# Fitting a minibinder to a phage metallopeptidase helix surface

An arginine stands at one edge of this binding site, its positive charge set beside a run of glutamates. The target is a phage metallopeptidase domain-containing protein from Burkholderiales, and the binder is a 92-residue helical miniprotein. Every structure and binding outcome here comes from computation, not experiment.

Target sequence: MKWLTRDTVRAPYLLLCLTEAEYARAVRHCAVRNPEGWLDEERQAACVHTWEKDGALVCVVCLAPDSLERDPVAVILTLVHEAVHVFQRMCDSIGESAPSREFEAYSIERISEALIFEYRRRYQGGKP

Starting binder: SNEILGLSPQEILEVLKRLKDEEYFRNFISDLSEDDAKAFLAASIVILIRAIKIVDPGSKVEPSNFDFDKMSVDDLHELVKKLVDILESKLN

Structure prediction before any mutation:
């Protein structure tokens, strides 16, 4: 039997959490053992958690509480910053240590777009 | 499409022009490695160039005009600031 690739690259599952409760639901959904704390709210504006579920990479981006009530321009820039971390976790998961700078930039743009779309949907909708 | 990241060129300007403030920028990248800071800046450059192209389709600025792999963090940051100025000029 020959299964040539049907998909050669698999995108990670990506989730944006704006509350500890959302993070806890993601932890339960993925059955994560000994999960990290969701965010050090006193020291971090955001962070990225990475796990595996059924052989797939899962990236969970957490934003500081009240992000929906803060300056949306600052939050959007923070999400681009976190997209850098997501990209690095993707590279680690597939063993890529030296992506081209151009591929990296386009990849970070795509990840940023996904995060920003979700943030703006919640910001414009007023809440989850 | 007339949007990048789901944002208009004007919104892209408002977000990325904050990187012109040196103290803000240095604090913003303080938890990034040199490679990650370069990655962030390269992504910002691509985003800015796309915004410039939406506003001025005749612009000849392309990501391929720049050898990102040979640029330092300071080089990339200076380019971001220049592209912000160009975008702002075209929007005014």
């Amino acid at each position: 039997m020959k299964w040539l690739t049907r998909d050669t690259v698999r995108a990670p599952y990506l989730l944006l959490c704006l509350t500890e409760a959302e993070y806890a639901r993601a932890v339960r959904h993925c059955a994560v053992r000994n999960p990290e704390g969701w965010l050090d709210e006193e020291r971090q504006a955001a962070c990225v958690h990475t796990w595996e579920k059924d052989g797939a990479l899962v990236c969970v981006v957490c934003l500081a509480p009240d992000s929906l009530e803060r300056d949306p321009v600052a939050v959007i820039l923070t999400l681009v910053h976190e997209a850098v971390h997501v990209f690095q976790r993707m590279c680690d998961s597939i063993g890529e240590s030296a992506p081209s700078r151009e591929f990296e930039a386009y990849s970070i743009e795509r990840i940023s777009e996904a995060l920003i779309f979700e943030y703006r949907r919640r910001y414009q909708g007023g809440k989850p | 499409s007339n949007e990048i990241l789901g944002l208009s060129p004007q919104e892209i300007l408002e977000v990325l022009k904050r990187l012109k403030d040196e103290e803000y920028f240095r604090n913003f990248i303080s938890d990034l490695s040199e490679d990650d800071a370069k990655a962030f800046l390269a992504a910002s450059i691509v985003i800015l160039i796309r915004a410039i192209k939406i506003v001025d389709p005749g612009s000849k600025v392309e990501p391929s005009n720049f050898d990102f792999d040979k640029m330092s963090v300071d080089d990339l940051h200076e380019l971001v600031k220049k592209l912000v100025d160009i975008l702002e000029s075209k929007l005014n």

That arginine, target R101, meets binder helix 3, which also reaches target V84, Q88 and E109. Binder helices 1 and 2 gather around target L77, and the binder's opening loop lies against target I116 and R120. Each round is compared with the current lead, the best design so far.

## Helix 1 and the hydrophobic patch

Problem: What does V15->R do in binder helix 1?

Solution: Computed binding goes down sharply. Valine nestles against target V73, I76 and L77, whereas the arginine variant cannot be placed reliably. A long, charged side chain probably has no way to settle into this greasy patch.

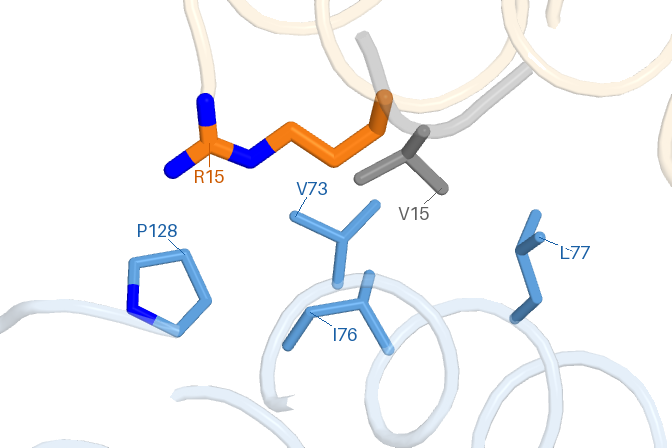
V15->R, with the old side chain gray, the new one orange, and target residues including V73, I76 and L77 blue. These views use one predicted model apiece and draw its polar contacts as dashes; the text follows the consensus of the predictions, so the two can differ.

Problem: How does E11->D + V15->I fare in the same helix?

Solution: The pair is predicted to be damaging. Isoleucine keeps valine's target partners, but the shorter aspartate loses the salt bridge to target R120. That loss is a plausible cause, although neither change is tested alone.

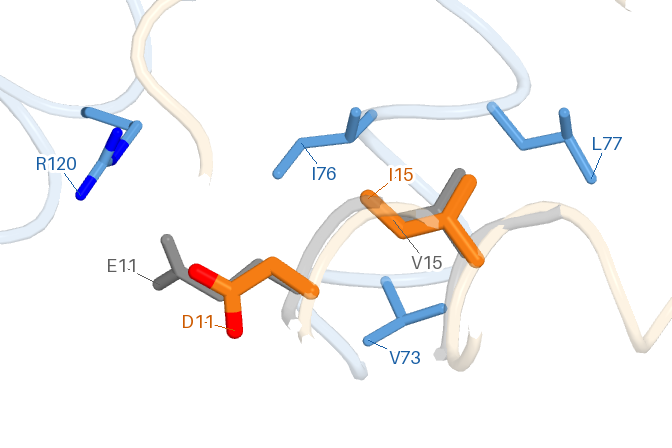
E11->D + V15->I beside target V73, I76, L77 and R120.

## Helix 3 and nearby loops

Problem: What follows from D36->Q, early in binder helix 3?

Solution: Computed binding goes up, and this variant becomes the current lead. Aspartate touches target V84 and hydrogen-bonds to Q88, while glutamine keeps only the V84 contact here. The contacts do not explain the gain, though a neutral amide may cost less to bury beside valine than a charge does.

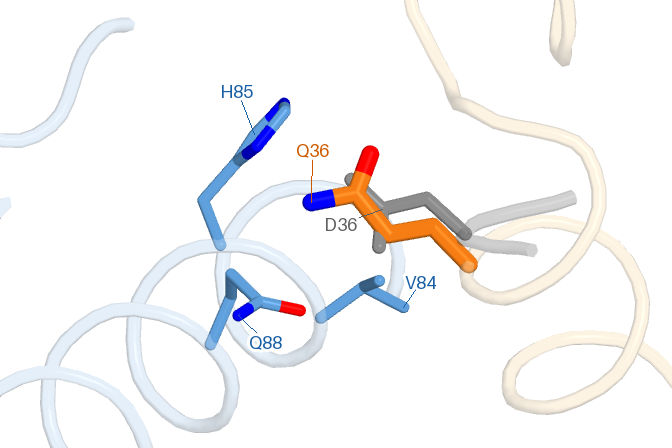
D36->Q with target V84, H85 and Q88.

Problem: Does L32->M, in the binder loop before helix 3, make a difference?

Solution: It is predicted to be tolerated, without a gain, so leucine stays. Methionine still touches target H81 and also reaches V84, but binder D35 loses its backbone hydrogen bond to target R101. The two effects may cancel.

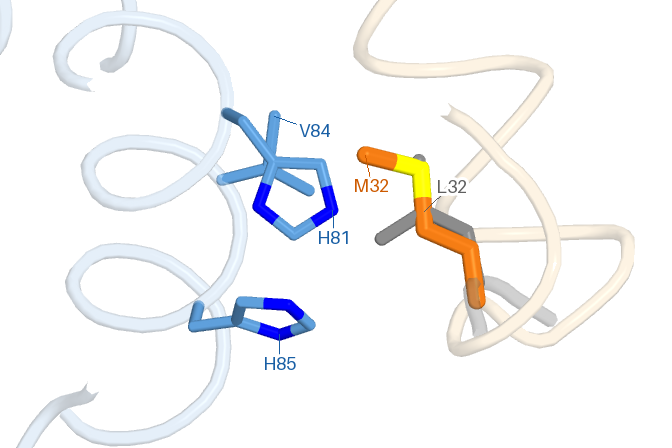
L32->M near target H81, V84 and H85.

Problem: What is the effect of D69->E, in a later binder loop?

Solution: Computed binding holds level, and the change is not kept. Aspartate only grazes target R101, whereas the longer glutamate rests against it and hydrogen-bonds to its backbone. The new bond may merely replace one made with water.

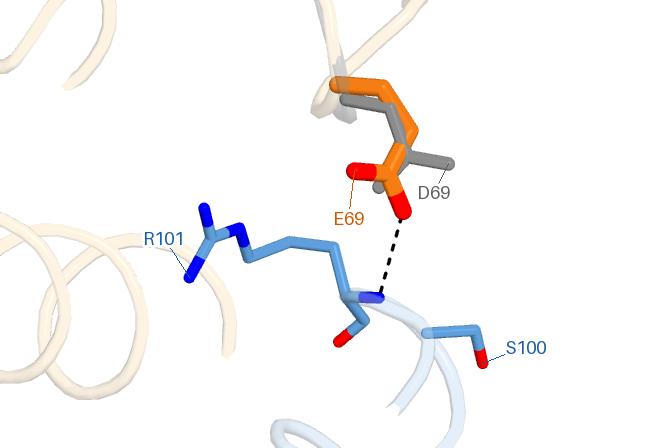
D69->E beside target S100 and R101.

Problem: How does the design respond to K38->M in binder helix 3?

Solution: The change is predicted to be tolerated, leaving the current lead in place. Methionine preserves the contact with target R101 and removes a positive charge next to it. Meanwhile binder D35 comes close to target E104, so one repulsion may be traded for another.

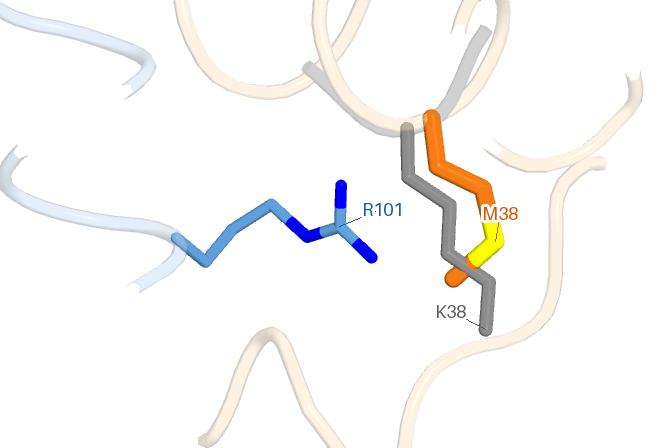
K38->M next to target R101.

Problem: What happens with R50->K, farther along that helix?

Solution: It is predicted to be advantageous and joins Q36 in the current lead. Both side chains lie against target E109 and form a salt bridge with it. Elsewhere, binder I47 loses touch with that glutamate and binder D35 nears target E104, neither an obvious benefit. Lysine may fit more comfortably, but the contacts leave the gain unexplained.

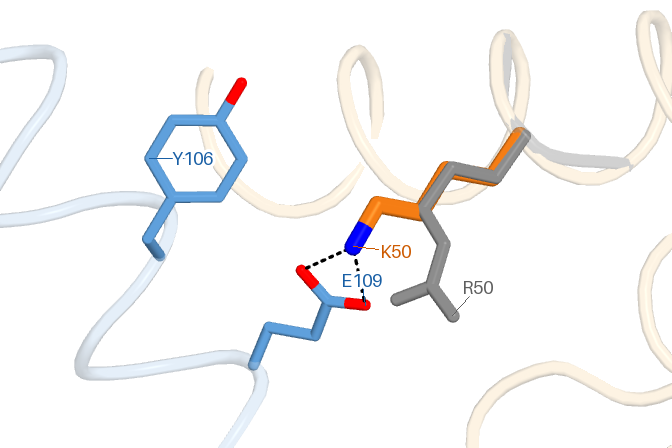
R50->K with target Y106 and E109.

Problem: What does an aromatic ring, K38->Y, do in binder helix 3?

Solution: Computed binding goes down steeply. Tyrosine still touches target R101, but that arginine loses its contact with binder A42 and its backbone hydrogen bond with binder D35. The ring probably disturbs this arrangement, outweighing reduced charge repulsion and a contact gained between binder F40 and target L77.

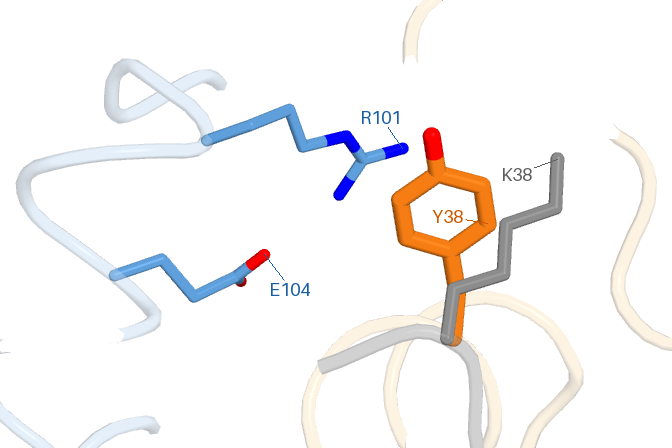
K38->Y near target R101 and E104.

Problem: How does A39->P + D69->E, in binder helix 3 and the later loop, compare?

Solution: Together they are predicted to be severely damaging. Proline keeps alanine's contact with target E104 and glutamate touches target R101, but binder D35 loses both its salt bridge and its backbone hydrogen bond to R101. Since D69->E alone is tolerated on an earlier lead, suspicion falls on proline, which interrupts a helix's hydrogen bonding.

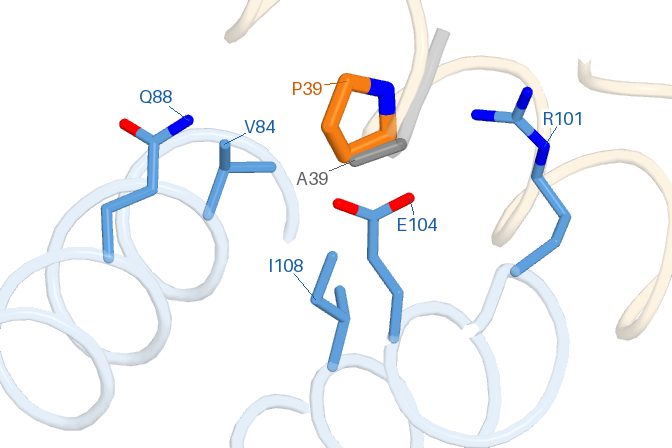
A39->P among target V84, Q88, R101, E104 and I108.

Problem: What about A39->I at that same helix position?

Solution: Computed binding goes down by a wide margin. Isoleucine reaches beyond target E104 to V84 and I108, yet target R101 loses its contact with binder K38 and its backbone hydrogen bond with binder D35. The added bulk may wedge this end of the helix away from the target.

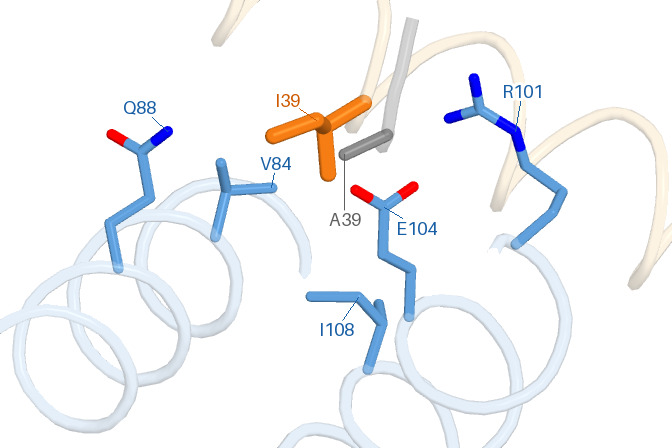
A39->I among target V84, Q88, R101, E104 and I108.

## Around the rim

Problem: What comes of R18->P in binder helix 1?

Solution: Proline is predicted to be tolerated, though it is not adopted. Arginine forms a salt bridge with target D71 and leans on V73 and L77, while proline has no lasting target contact. Binder F40 picks up a contact with target L77, which may compensate, and the salt bridge may contribute little.

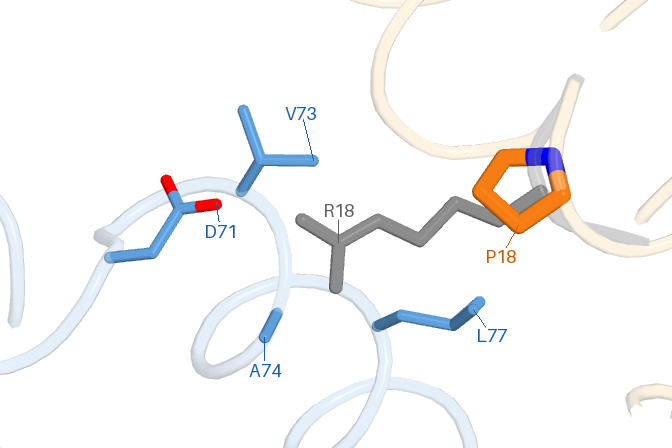
R18->P with target D71, V73, A74 and L77.

Problem: Does K38->R in binder helix 3 alter the picture?

Solution: Computed binding goes down. Arginine keeps a positive charge near target R101 but gives up lysine's packing against it. Repulsion without that offsetting contact is a likely reason, even though binder D35 no longer sits close to target E104.

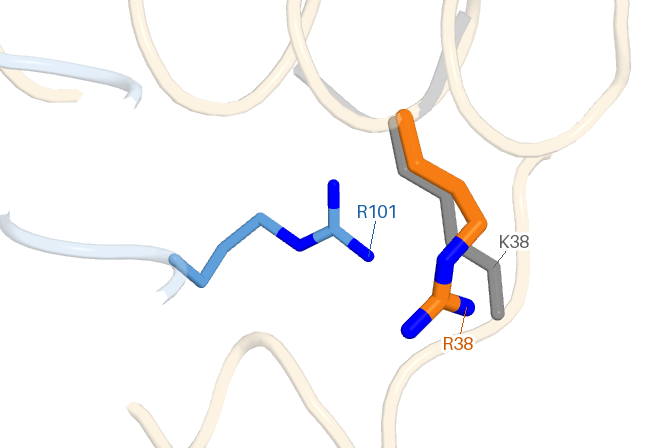
K38->R beside target R101.

Problem: How does L5->Y fare in the binder's opening loop?

Solution: It is predicted to be highly damaging. Like leucine, tyrosine touches target E109, S112, E113 and I116, and it adds hydrogen bonds to the side chain and backbone of E109. Binder A43 loses contact with target A105, hinting that the ring shifts the fit, but the contacts hardly account for so large a drop.

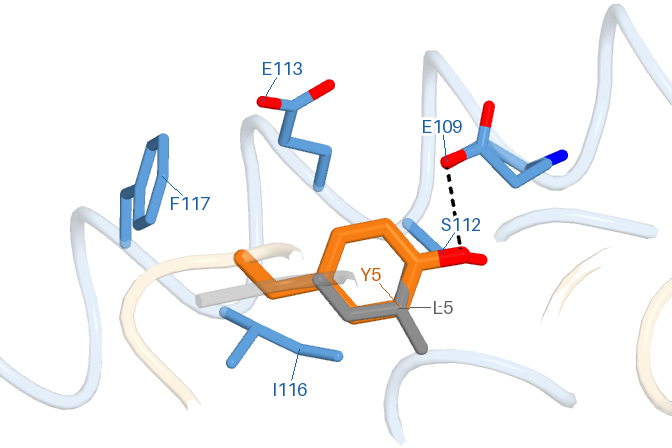
L5->Y against target E109, S112, E113, I116 and F117.

## Across the helical face and its flanks

Problem: What does V46->I do in binder helix 3?

Solution: Computed binding is essentially unchanged, so valine remains. Either side chain rests on target Y106, and the extra carbon finds no new partner.

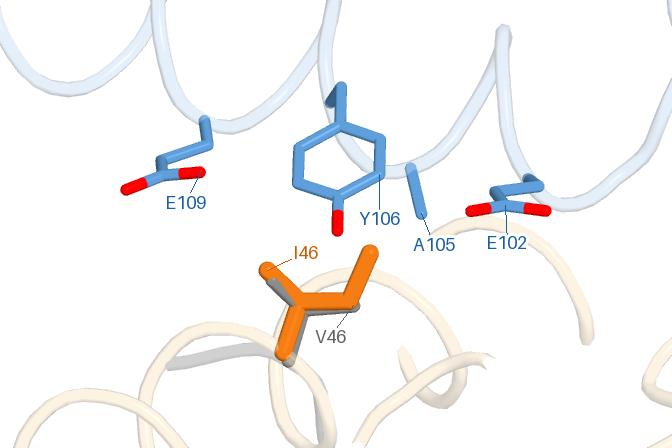
V46->I near target E102, A105, Y106 and E109.

Problem: What is the result of I4->V + L16->F, in the binder's opening loop and helix 1?

Solution: Computed binding goes up, and both changes enter the current lead. Position 4 only brushes target E109 either way, while phenylalanine settles against target L77, which leucine scarcely reaches. Binder L19 and F28 gain contacts with target L77 and T78 respectively, and binder Q36 hydrogen-bonds to target Q88, although binder F40 leaves target V84. Fuller packing around L77 is a reasonable explanation, but the round does not separate the two changes.

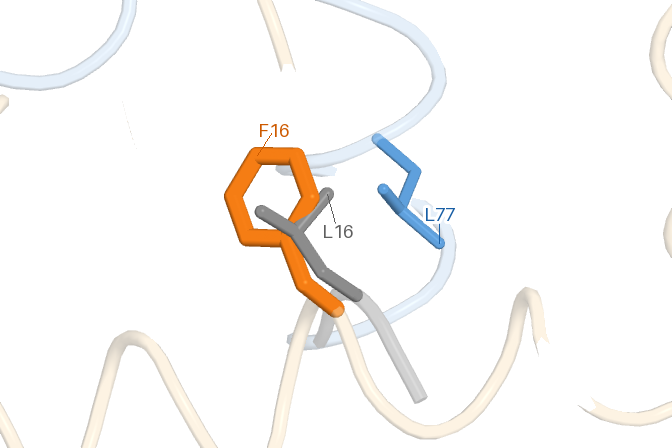
L16->F beside target L77.

Problem: Where does K38->Q, in binder helix 3, leave the design?

Solution: Glutamine is predicted to be tolerated, and the current lead keeps lysine. A hydrogen bond to target R101 replaces packing against it, and binder F68 gains a contact with target E102. The exchange appears roughly even.

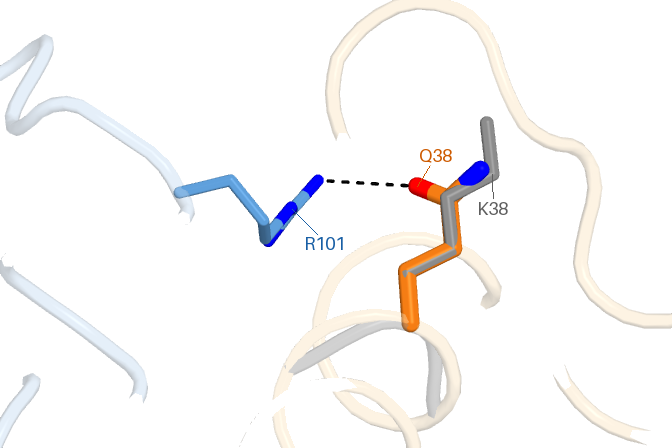
K38->Q with target R101.

Problem: What happens with L32->K in the binder loop before helix 3?

Solution: Computed binding stays about the same, and the change is set aside. Lysine touches target H81 as leucine does, presumably through its hydrocarbon stem. Binder D31 loses its hydrogen bond to that histidine, perhaps offset by binder A39 meeting target V84 and binder F68 meeting target E102.

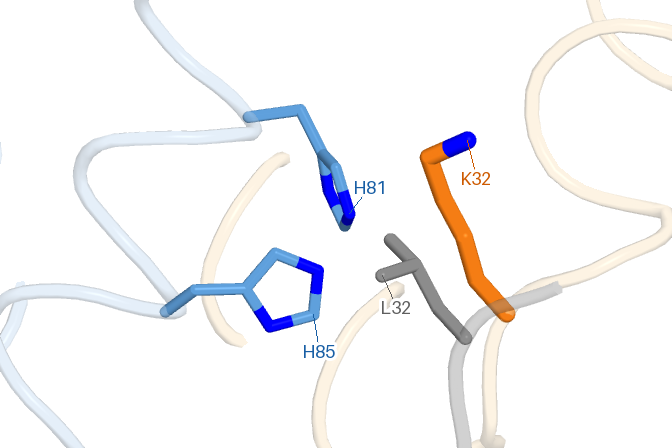
L32->K near target H81 and H85.

## The whole interface

The best design carries I4->V + L16->F + D36->Q + R50->K. Its computed binding is far above that of the start, and its interface is predicted with confidence.

Final binder: SNEVLGLSPQEILEVFKRLKDEEYFRNFISDLSEDQAKAFLAASIVILIKAIKIVDPGSKVEPSNFDFDKMSVDDLHELVKKLVDILESKLN

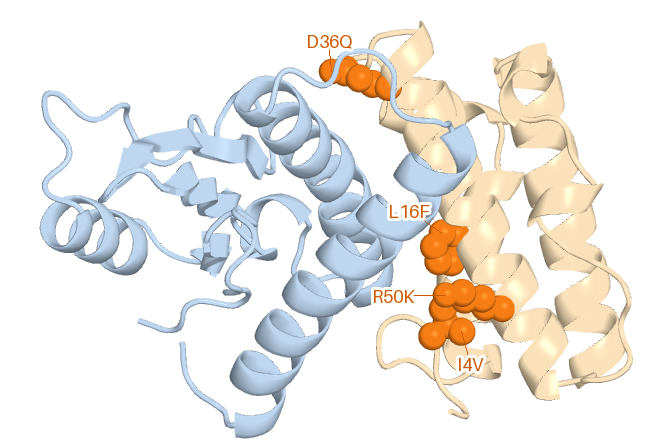
The final complex, with the target pale blue, the binder pale orange and the side chains that differ from the start as orange spheres.

The predictions favor hydrophobic cover over target V73, I76 and L77, supplied by binder V15 and its neighbors F16, L19, Y24 and F28. They favor opposite charges on the flanks: glutamate at binder position 11 for target R120, and lysine over arginine at position 50 for target E109. Beside target V84, they prefer glutamine to aspartate at binder position 36.

Near target R101, the favored binder has a small alanine at 39, keeps the D35 salt bridge, and places a slender lysine, methionine or glutamine at 38. Binder positions 18, 32, 46 and 69 accept the single changes tried. The predictions argue against arginine at 15, tyrosine at 5, tyrosine or arginine at 38, and isoleucine or probably proline at 39, even where the new side chain makes additional contacts.